# Nanobody design review: TIGR02391 family protein

The target was a TIGR02391 family protein from Neisseria gonorrhoeae.

Target sequence: MHQDLHTACNDFYNEKKDYLSAAIEAVKVFEDKVQKQTGLHSIDGRELIEKAFGSKKSMLLLTNNKTQAEQNLEDGLEQLACGTWTGFRNPVQHELRANLSPSIFNDKDALDLISLVSYLLRKVEQTKKRAKPTSP

Starting nanobody, numbered sequentially along the chain: QVQLVESGGGLVRTGGSLRLSCAASGSGSEFGLFKWYRQAPGLQREWIATIYPNGRTFYASSVEGRFTGSRENEETVYLYLNNLEPEDTAVYYCEVFDIDRFRFYWGQGTQVTVSS

The two are predicted to dock like this:
Amino acid sequence: MHQDLHTACNDFYNEKKDYLSAAIEAVKVFEDKVQKQTGLHSIDGRELIEKAFGSKKSMLLLTNNKTQAEQNLEDGLEQLACGTWTGFRNPVQHELRANLSPSIFNDKDALDLISLVSYLLRKVEQTKKRAKPTSP
Amino acid sequence: QVQLVESGGGLVRTGGSLRLSCAASGSGSEFGLFKWYRQAPGLQREWIATIYPNGRTFYASSVEGRFTGSRENEETVYLYLNNLEPEDTAVYYCEVFDIDRFRFYWGQGTQVTVSS
């Protein structure tokens, strides 16, 4: 598990058994990292992810982005990050609206989401800024 | 626009009590969990309590047994600070999750100062 996630989530997950808070903190850590890496501090969520990643107009690159295979890896990262955001948002909204206790968003769902965010964080740290002028 | 208004801070002597209030408002907003944080001078912001829509609460170990969070309604929560010590001196912040916007909003904070 990425150290920043352990720091942010461990107490909520293991000590307080507040799995929804642990998952929310994990997504906040990811968003903050992408905002810092891109410099886009006023954009969040799906818009942030779509500006940050991908082969075409992204601000961050995992590869040299020259071959089709490299471009496919860039687009795959974008799709995975967007899908993770969408797949997390809906269960959280449902959970809070239905006022569930215990939740349908359980300890395993939270752990799986945190693990997925850990993977994404490691990929973000491996990216480099694209060498072109960008402005928010 | 979501707005948070914190109140109830002030100067109190060691052993005293205070009640902090946090009121959220915003057109088209549905508020989920509320959180209380505090930040003492020169330290990082510390999470101290979470209050769910159904009133379920969680506390940091540092305040458990002395502080009590409660939820009056969807828009308003309280934090009761009991047996205050000088180490509890901090700016206390409220944070609310707007379910529809999927976004946290912070209040401006309210100062709590505990004197000998």

All structures and outcomes described here were predicted by a model, and none was measured experimentally.

## CDR2 and the surrounding loop contacts

F58K changed a binder CDR2 residue that lay against target K16 and D18. Predicted binding was about the same, so the starting design remained the baseline. The lysine touched target K17 and D18 and hydrogen-bonded to the K17 backbone, which may have offset the loss of the ring.

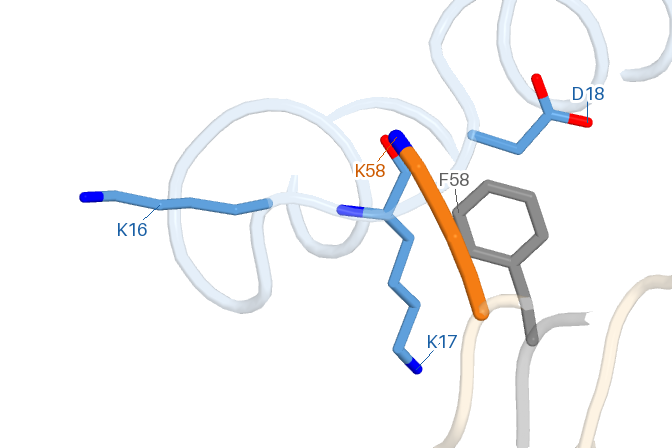
F58K beside target K16, K17 and D18, with the old side chain in gray, the new one in orange and target residues in blue. These views use one predicted model apiece and draw its polar contacts as dashes; the text follows the consensus of the predictions, so the two can differ.

I99K+F102Y altered CDR3. Binder I99 had touched target Q93, L96 and R97, its backbone hydrogen-bonding to Q93, while F102 rested against target W85, F88, R89, V92 and Q93. The mutant was predicted to bind far worse and could not be placed reliably. A lysine beside target L96 and R97 plausibly exchanged hydrophobic contact for charge repulsion, although this pair did not separate the two mutations.

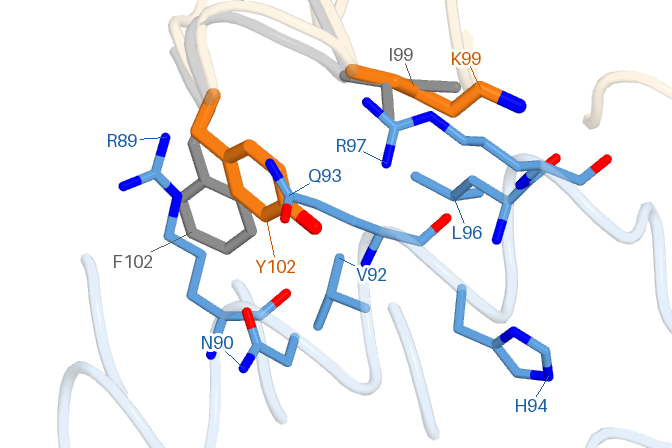
I99K+F102Y laid onto the baseline pose, near target R89, V92, Q93, L96 and R97.

F58I put a branched aliphatic side chain in place of the ring beside target K16 and D18. It left predicted binding essentially unchanged and was not kept. The isoleucine retained contact with K16, while binder T50 gained a hydrogen bond to target D18. An aromatic residue seemed dispensable here in this background.

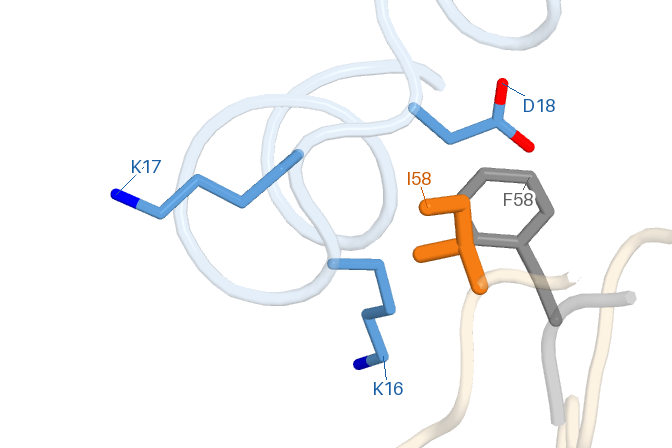
F58I beside target K16, K17 and D18.

Y52F+P53T changed adjacent CDR2 residues. Binder Y52 had hydrogen-bonded to target D18 and leaned on D18, L20 and L96, whereas P53 only grazed target L96 and N99. The pair was predicted to bind worse. F52 kept only its packing against D18, and T53 formed hydrogen bonds to target N99 and the L96 backbone. Those bonds may not have repaid the loss of the tyrosine's contacts, or removing proline may have loosened the loop.

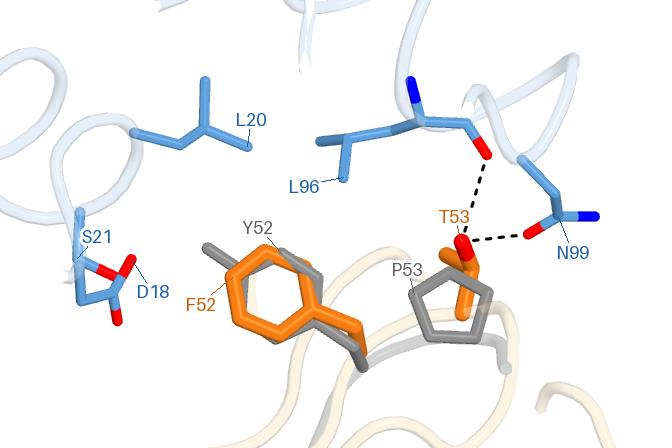
Y52F+P53T with target D18, L20, S21, L96 and N99.

K35S+Y52K replaced the same tyrosine together with the CDR1 lysine that formed a salt bridge to target E25. Predicted binding was far worse, and no dependable pose emerged. Serine could not reproduce the salt bridge, nor lysine the flat ring, so either loss could have been responsible.

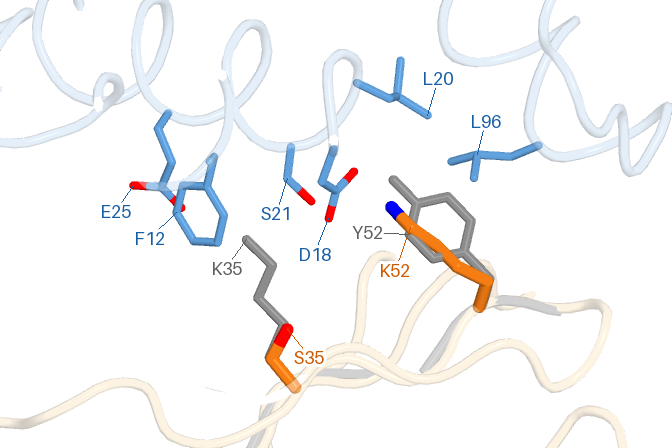
K35S+Y52K superimposed on the baseline pose, near target D18, L20, S21, E25 and L96.

## CDR3 on the target helices and the flank of CDR2

F102Y+R103N added a hydroxyl to the ring lying against target W85, F88, R89, V92 and Q93, and replaced the arginine that paired with target D44. This mutant was predicted to bind better and became the baseline. Y102 touched target R89, V92 and Q93, N103 hydrogen-bonded to target K28, and binder Y52 gained a hydrogen bond to the target S21 backbone. A neutral amide may have suited the surroundings of K28 better than arginine, even though binder E95 now sat near the like-charged target E25. Neither mutation could be credited alone, but the result made I99K the likelier cause of the drop with I99K+F102Y.

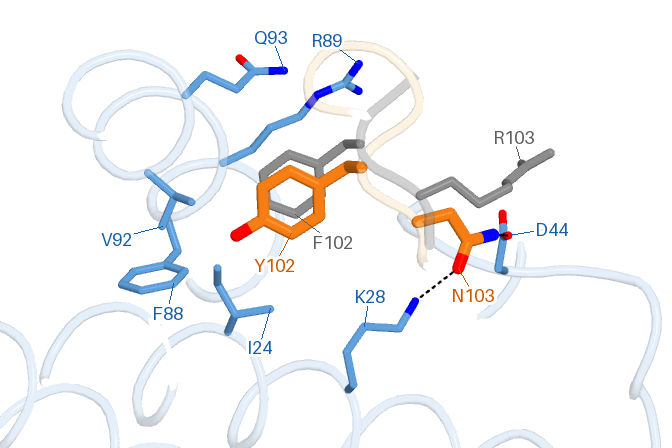
F102Y+R103N among target K28, D44, R89, V92 and Q93.

F58K was tried on the new baseline, where the ring still touched target K16 and D18. The mutant was predicted to bind worse. K58 hydrogen-bonded to the backbones of target K16 and K17, but binder Y52 lost its contact with target L96 and its bond to the S21 backbone, and binder Y59 lost its backbone bond to target K16. The disturbance around Y52 may explain why a previously neutral mutation now carried a cost.

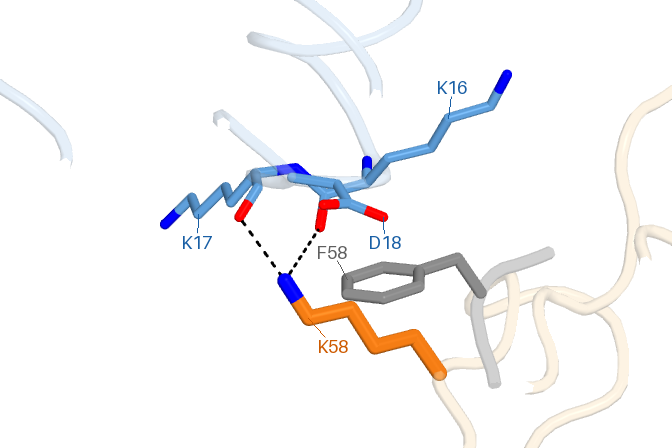
F58K in the F102Y+R103N background, with target K16, K17 and D18.

D100W replaced a CDR3 aspartate that made a salt bridge with target R97 and a backbone hydrogen bond to target R89. Binding was predicted to be worse. Tryptophan preserved the backbone bond but added no contact in place of the salt bridge, suggesting that the negative charge was useful.

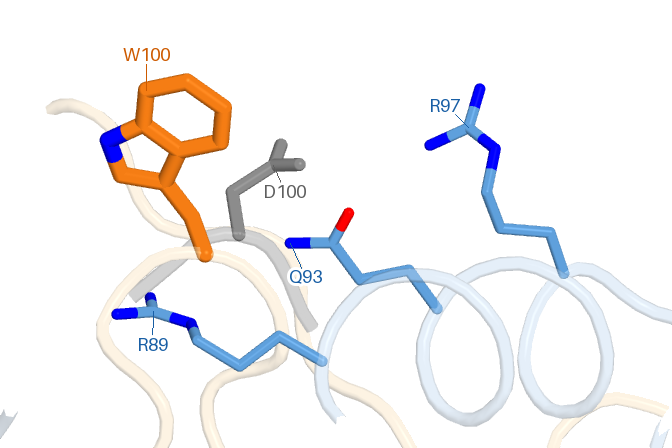
D100W near target R89, Q93 and R97.

Y52P+Y102R exchanged two binder tyrosines. Y52 had hydrogen-bonded to target D18 and S21 and touched L20 and L96, while Y102 lay along target R89, V92 and Q93. The combination was predicted to bind far worse, with no reliable placement. Proline probably stripped away the CDR2 contacts, and arginine may have been repelled by target R89, but their shares were unresolved.

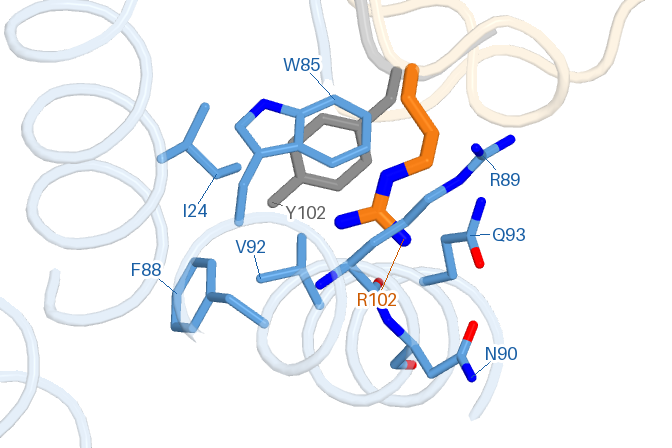
Y102R from the double mutant, laid onto the baseline pose near target F88, R89, V92 and Q93.

R56E reversed the charge of a CDR2 residue that had no consistent contact with the target. The prediction was for better binding, and R56E joined F102Y+R103N in the baseline. E56 only brushed target S101 and P102. Elsewhere, binder T50 gained a hydrogen bond to target D18, and Y102 gained one to the target I24 backbone. Binder Y59 and E64 lost their links to target K16, and D100 lost its backbone bond to target R89. The glutamate's own contacts did not explain the gain, which may have come from longer-range electrostatics or a shift in the pose.

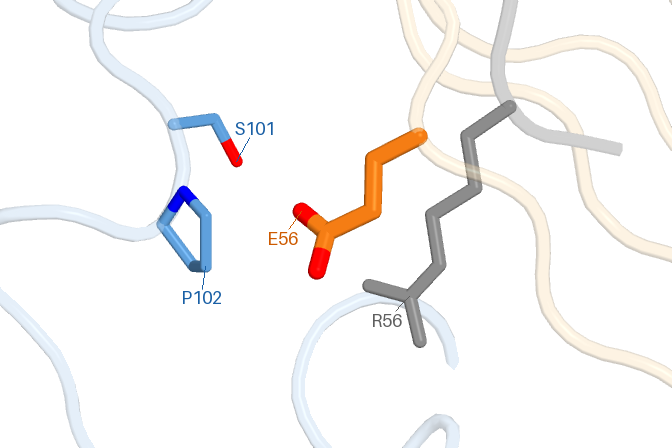
R56E with target S101 and P102.

## The target surface from D18 to K28

Y52R+F104D put charges in place of two binder rings. Y52 had engaged target D18, L20, S21 and L96, and F104 had covered target I24, E25 and K28. Predicted binding was far worse, and the pose could not be established. Although each new charge had a possible partner nearby, the lost packing probably mattered more, and D104 may also have been repelled by target E25.

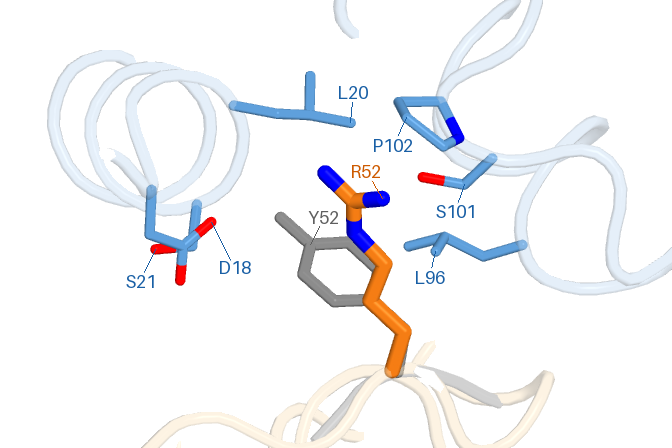
Y52R from the double mutant, overlaid on the baseline pose near target D18, L20, S21 and L96.

N103E lengthened the binder side chain resting against target K28 and made it acidic. This single change was predicted to bind far worse and gave no trustworthy pose. A salt bridge to K28 might have been expected, so the baseline contacts did not explain the result. One possibility was that target E25 and binder E95 already made the region too acidic.

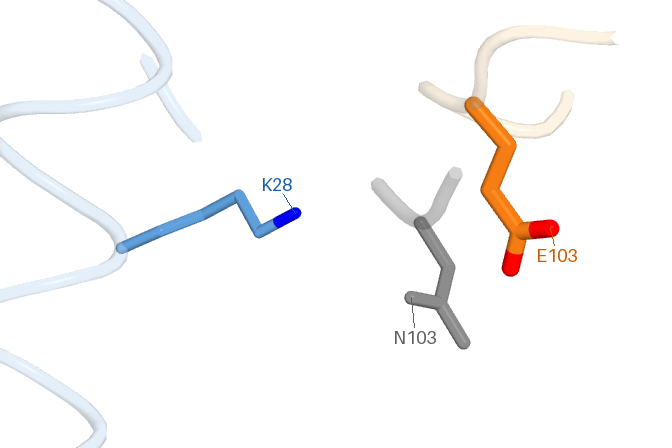
N103E beside target K28.

L33F enlarged a CDR1 residue that touched target S21. The mutant was predicted to bind about as well as the baseline, and leucine was retained. Phenylalanine reached target I24 as well as S21, so there appeared to be room for a ring but little benefit from it.

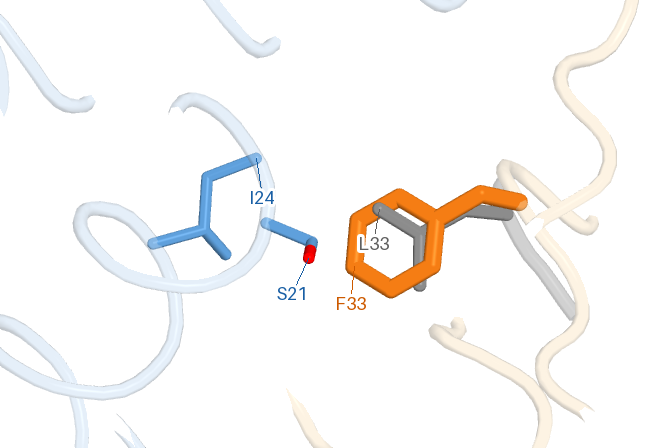
L33F with target S21 and I24.

T50Y replaced the small CDR2 residue that touched and hydrogen-bonded to target D18. The outcome was far worse predicted binding, without a credible pose. Tyrosine carries its hydroxyl much farther from the backbone, so it probably missed the hydrogen bond and crowded the site.

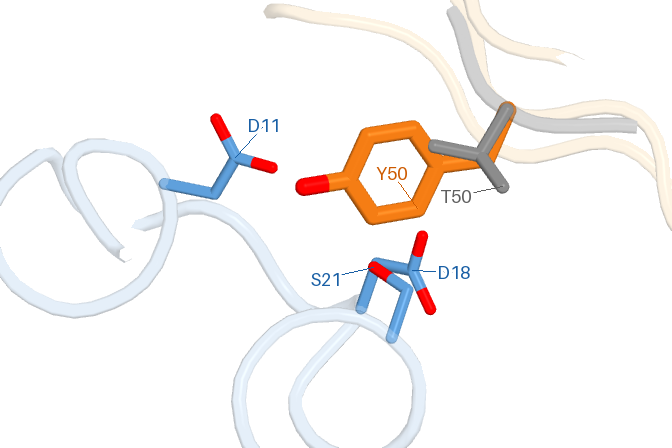
T50Y laid onto the baseline pose, near target D11, D18 and S21.

## The CDR2 turn and the CDR3 tip

P53T+N103D changed the binder proline lying against target L96 and the asparagine against target K28. The mutant was predicted to bind far worse, and its position on the target was uncertain. The result echoed N103E, suggesting that acids were unsuitable at position 103. P53T could also have contributed, since both mutants containing it had fared poorly.

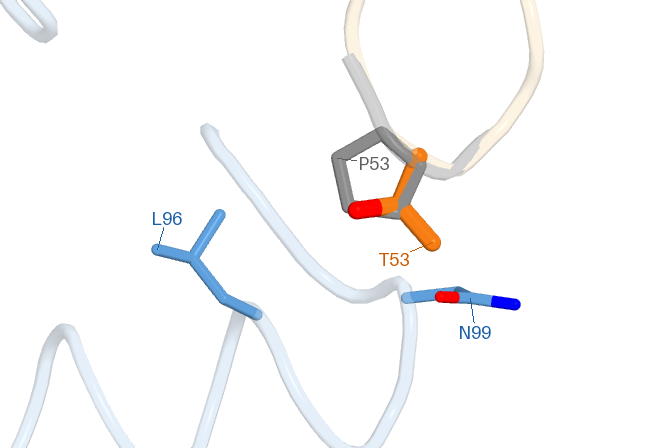
P53T from the double mutant, superimposed on the baseline pose with target L96 and N99.

P53Y+F58G enlarged the residue beside target L96 and removed the ring that now lay against target K17 and D18. Together they were predicted to bind far worse. Y53 touched target R97 and L100, with a hydrogen bond between its backbone and that of L100, while G58 made no lasting contact. Despite some gains elsewhere, binder Y52 lost its packing with target D18 and its bond to S21, and binder I99 lost its backbone bond to target Q93. The pair seemed to rearrange the interface at the expense of established contacts.

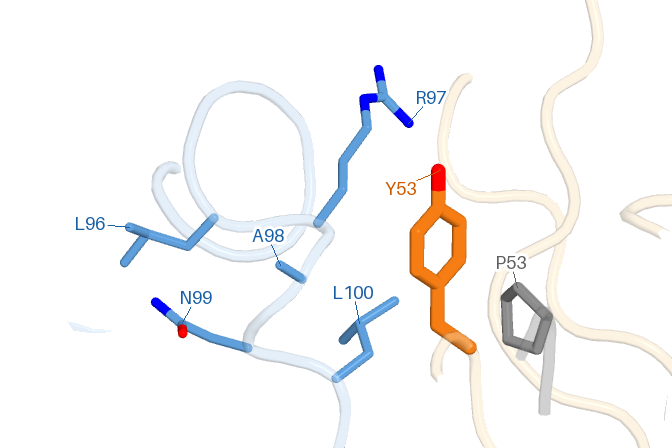
P53Y from the double mutant, beside target L96, R97, A98, N99 and L100.

Y102D replaced the CDR3 ring that touched target I24, V27, K28, R89 and Q93 and hydrogen-bonded to the I24 backbone. Predicted binding was far worse, and no convincing complex formed. Aspartate was probably too short and polar to span that surface, even with the basic K28 and R89 nearby.

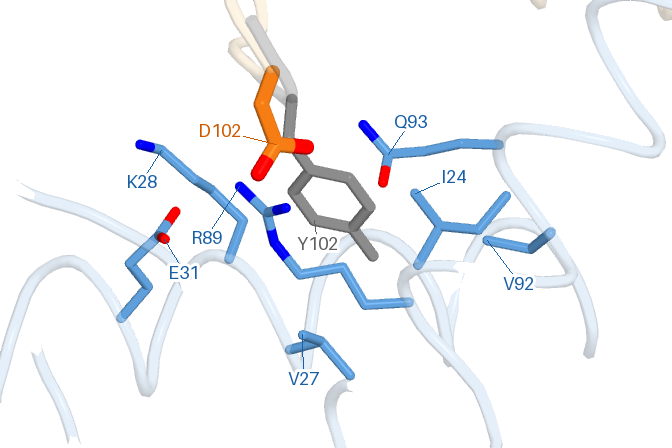
Y102D overlaid on the baseline pose, among target I24, V27, K28, R89 and Q93.

## The interface as a whole

The best design carried R56E+F102Y+R103N. It was predicted to bind far better than the starting nanobody, with moderate confidence in the modelled interface.

Final nanobody: QVQLVESGGGLVRTGGSLRLSCAASGSGSEFGLFKWYRQAPGLQREWIATIYPNGETFYASSVEGRFTGSRENEETVYLYLNNLEPEDTAVYYCEVFDIDRYNFYWGQGTQVTVSS

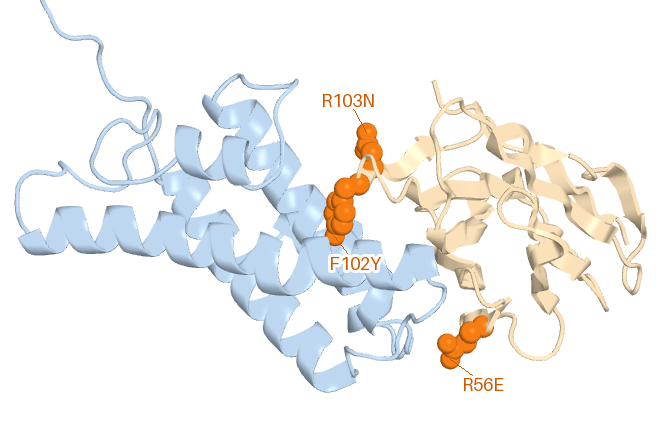
The final complex, with the target in pale blue, the binder in pale orange and the side chains changed by R56E+F102Y+R103N as orange spheres.

In CDR3, the predictions favored aromatic residues against the target helices: Y102 reaching from target I24 to R89 and Q93, flanked by binder F97 and F104. They favored neutral asparagine at 103 beside target K28, and an acid at 100 facing target R97, which binder E30 also engaged. Hydrophobic I99 by target L96, and binder K35 paired with target D11 and E25, also looked worth preserving. However, K35, I99 and F104 were changed only in double mutants, and E30 and F97 were never varied.

In CDR2, the predictions favored a small hydrogen-bonding residue at 50 and tyrosine at 52, both meeting target D18, followed by proline at 53 and glutamate over arginine at 56. Every mutant that altered Y52 or P53 was predicted to bind worse, though each carried a second mutation. Binder position 33 accepted a larger hydrophobic residue, whereas tolerance at 58 depended on the background. The changes to avoid, on these predictions, were bulk at 50, loss of the acid at 100, acids at 102 or 103, and swapping a well-seated ring for a charge merely because an opposite charge lay nearby.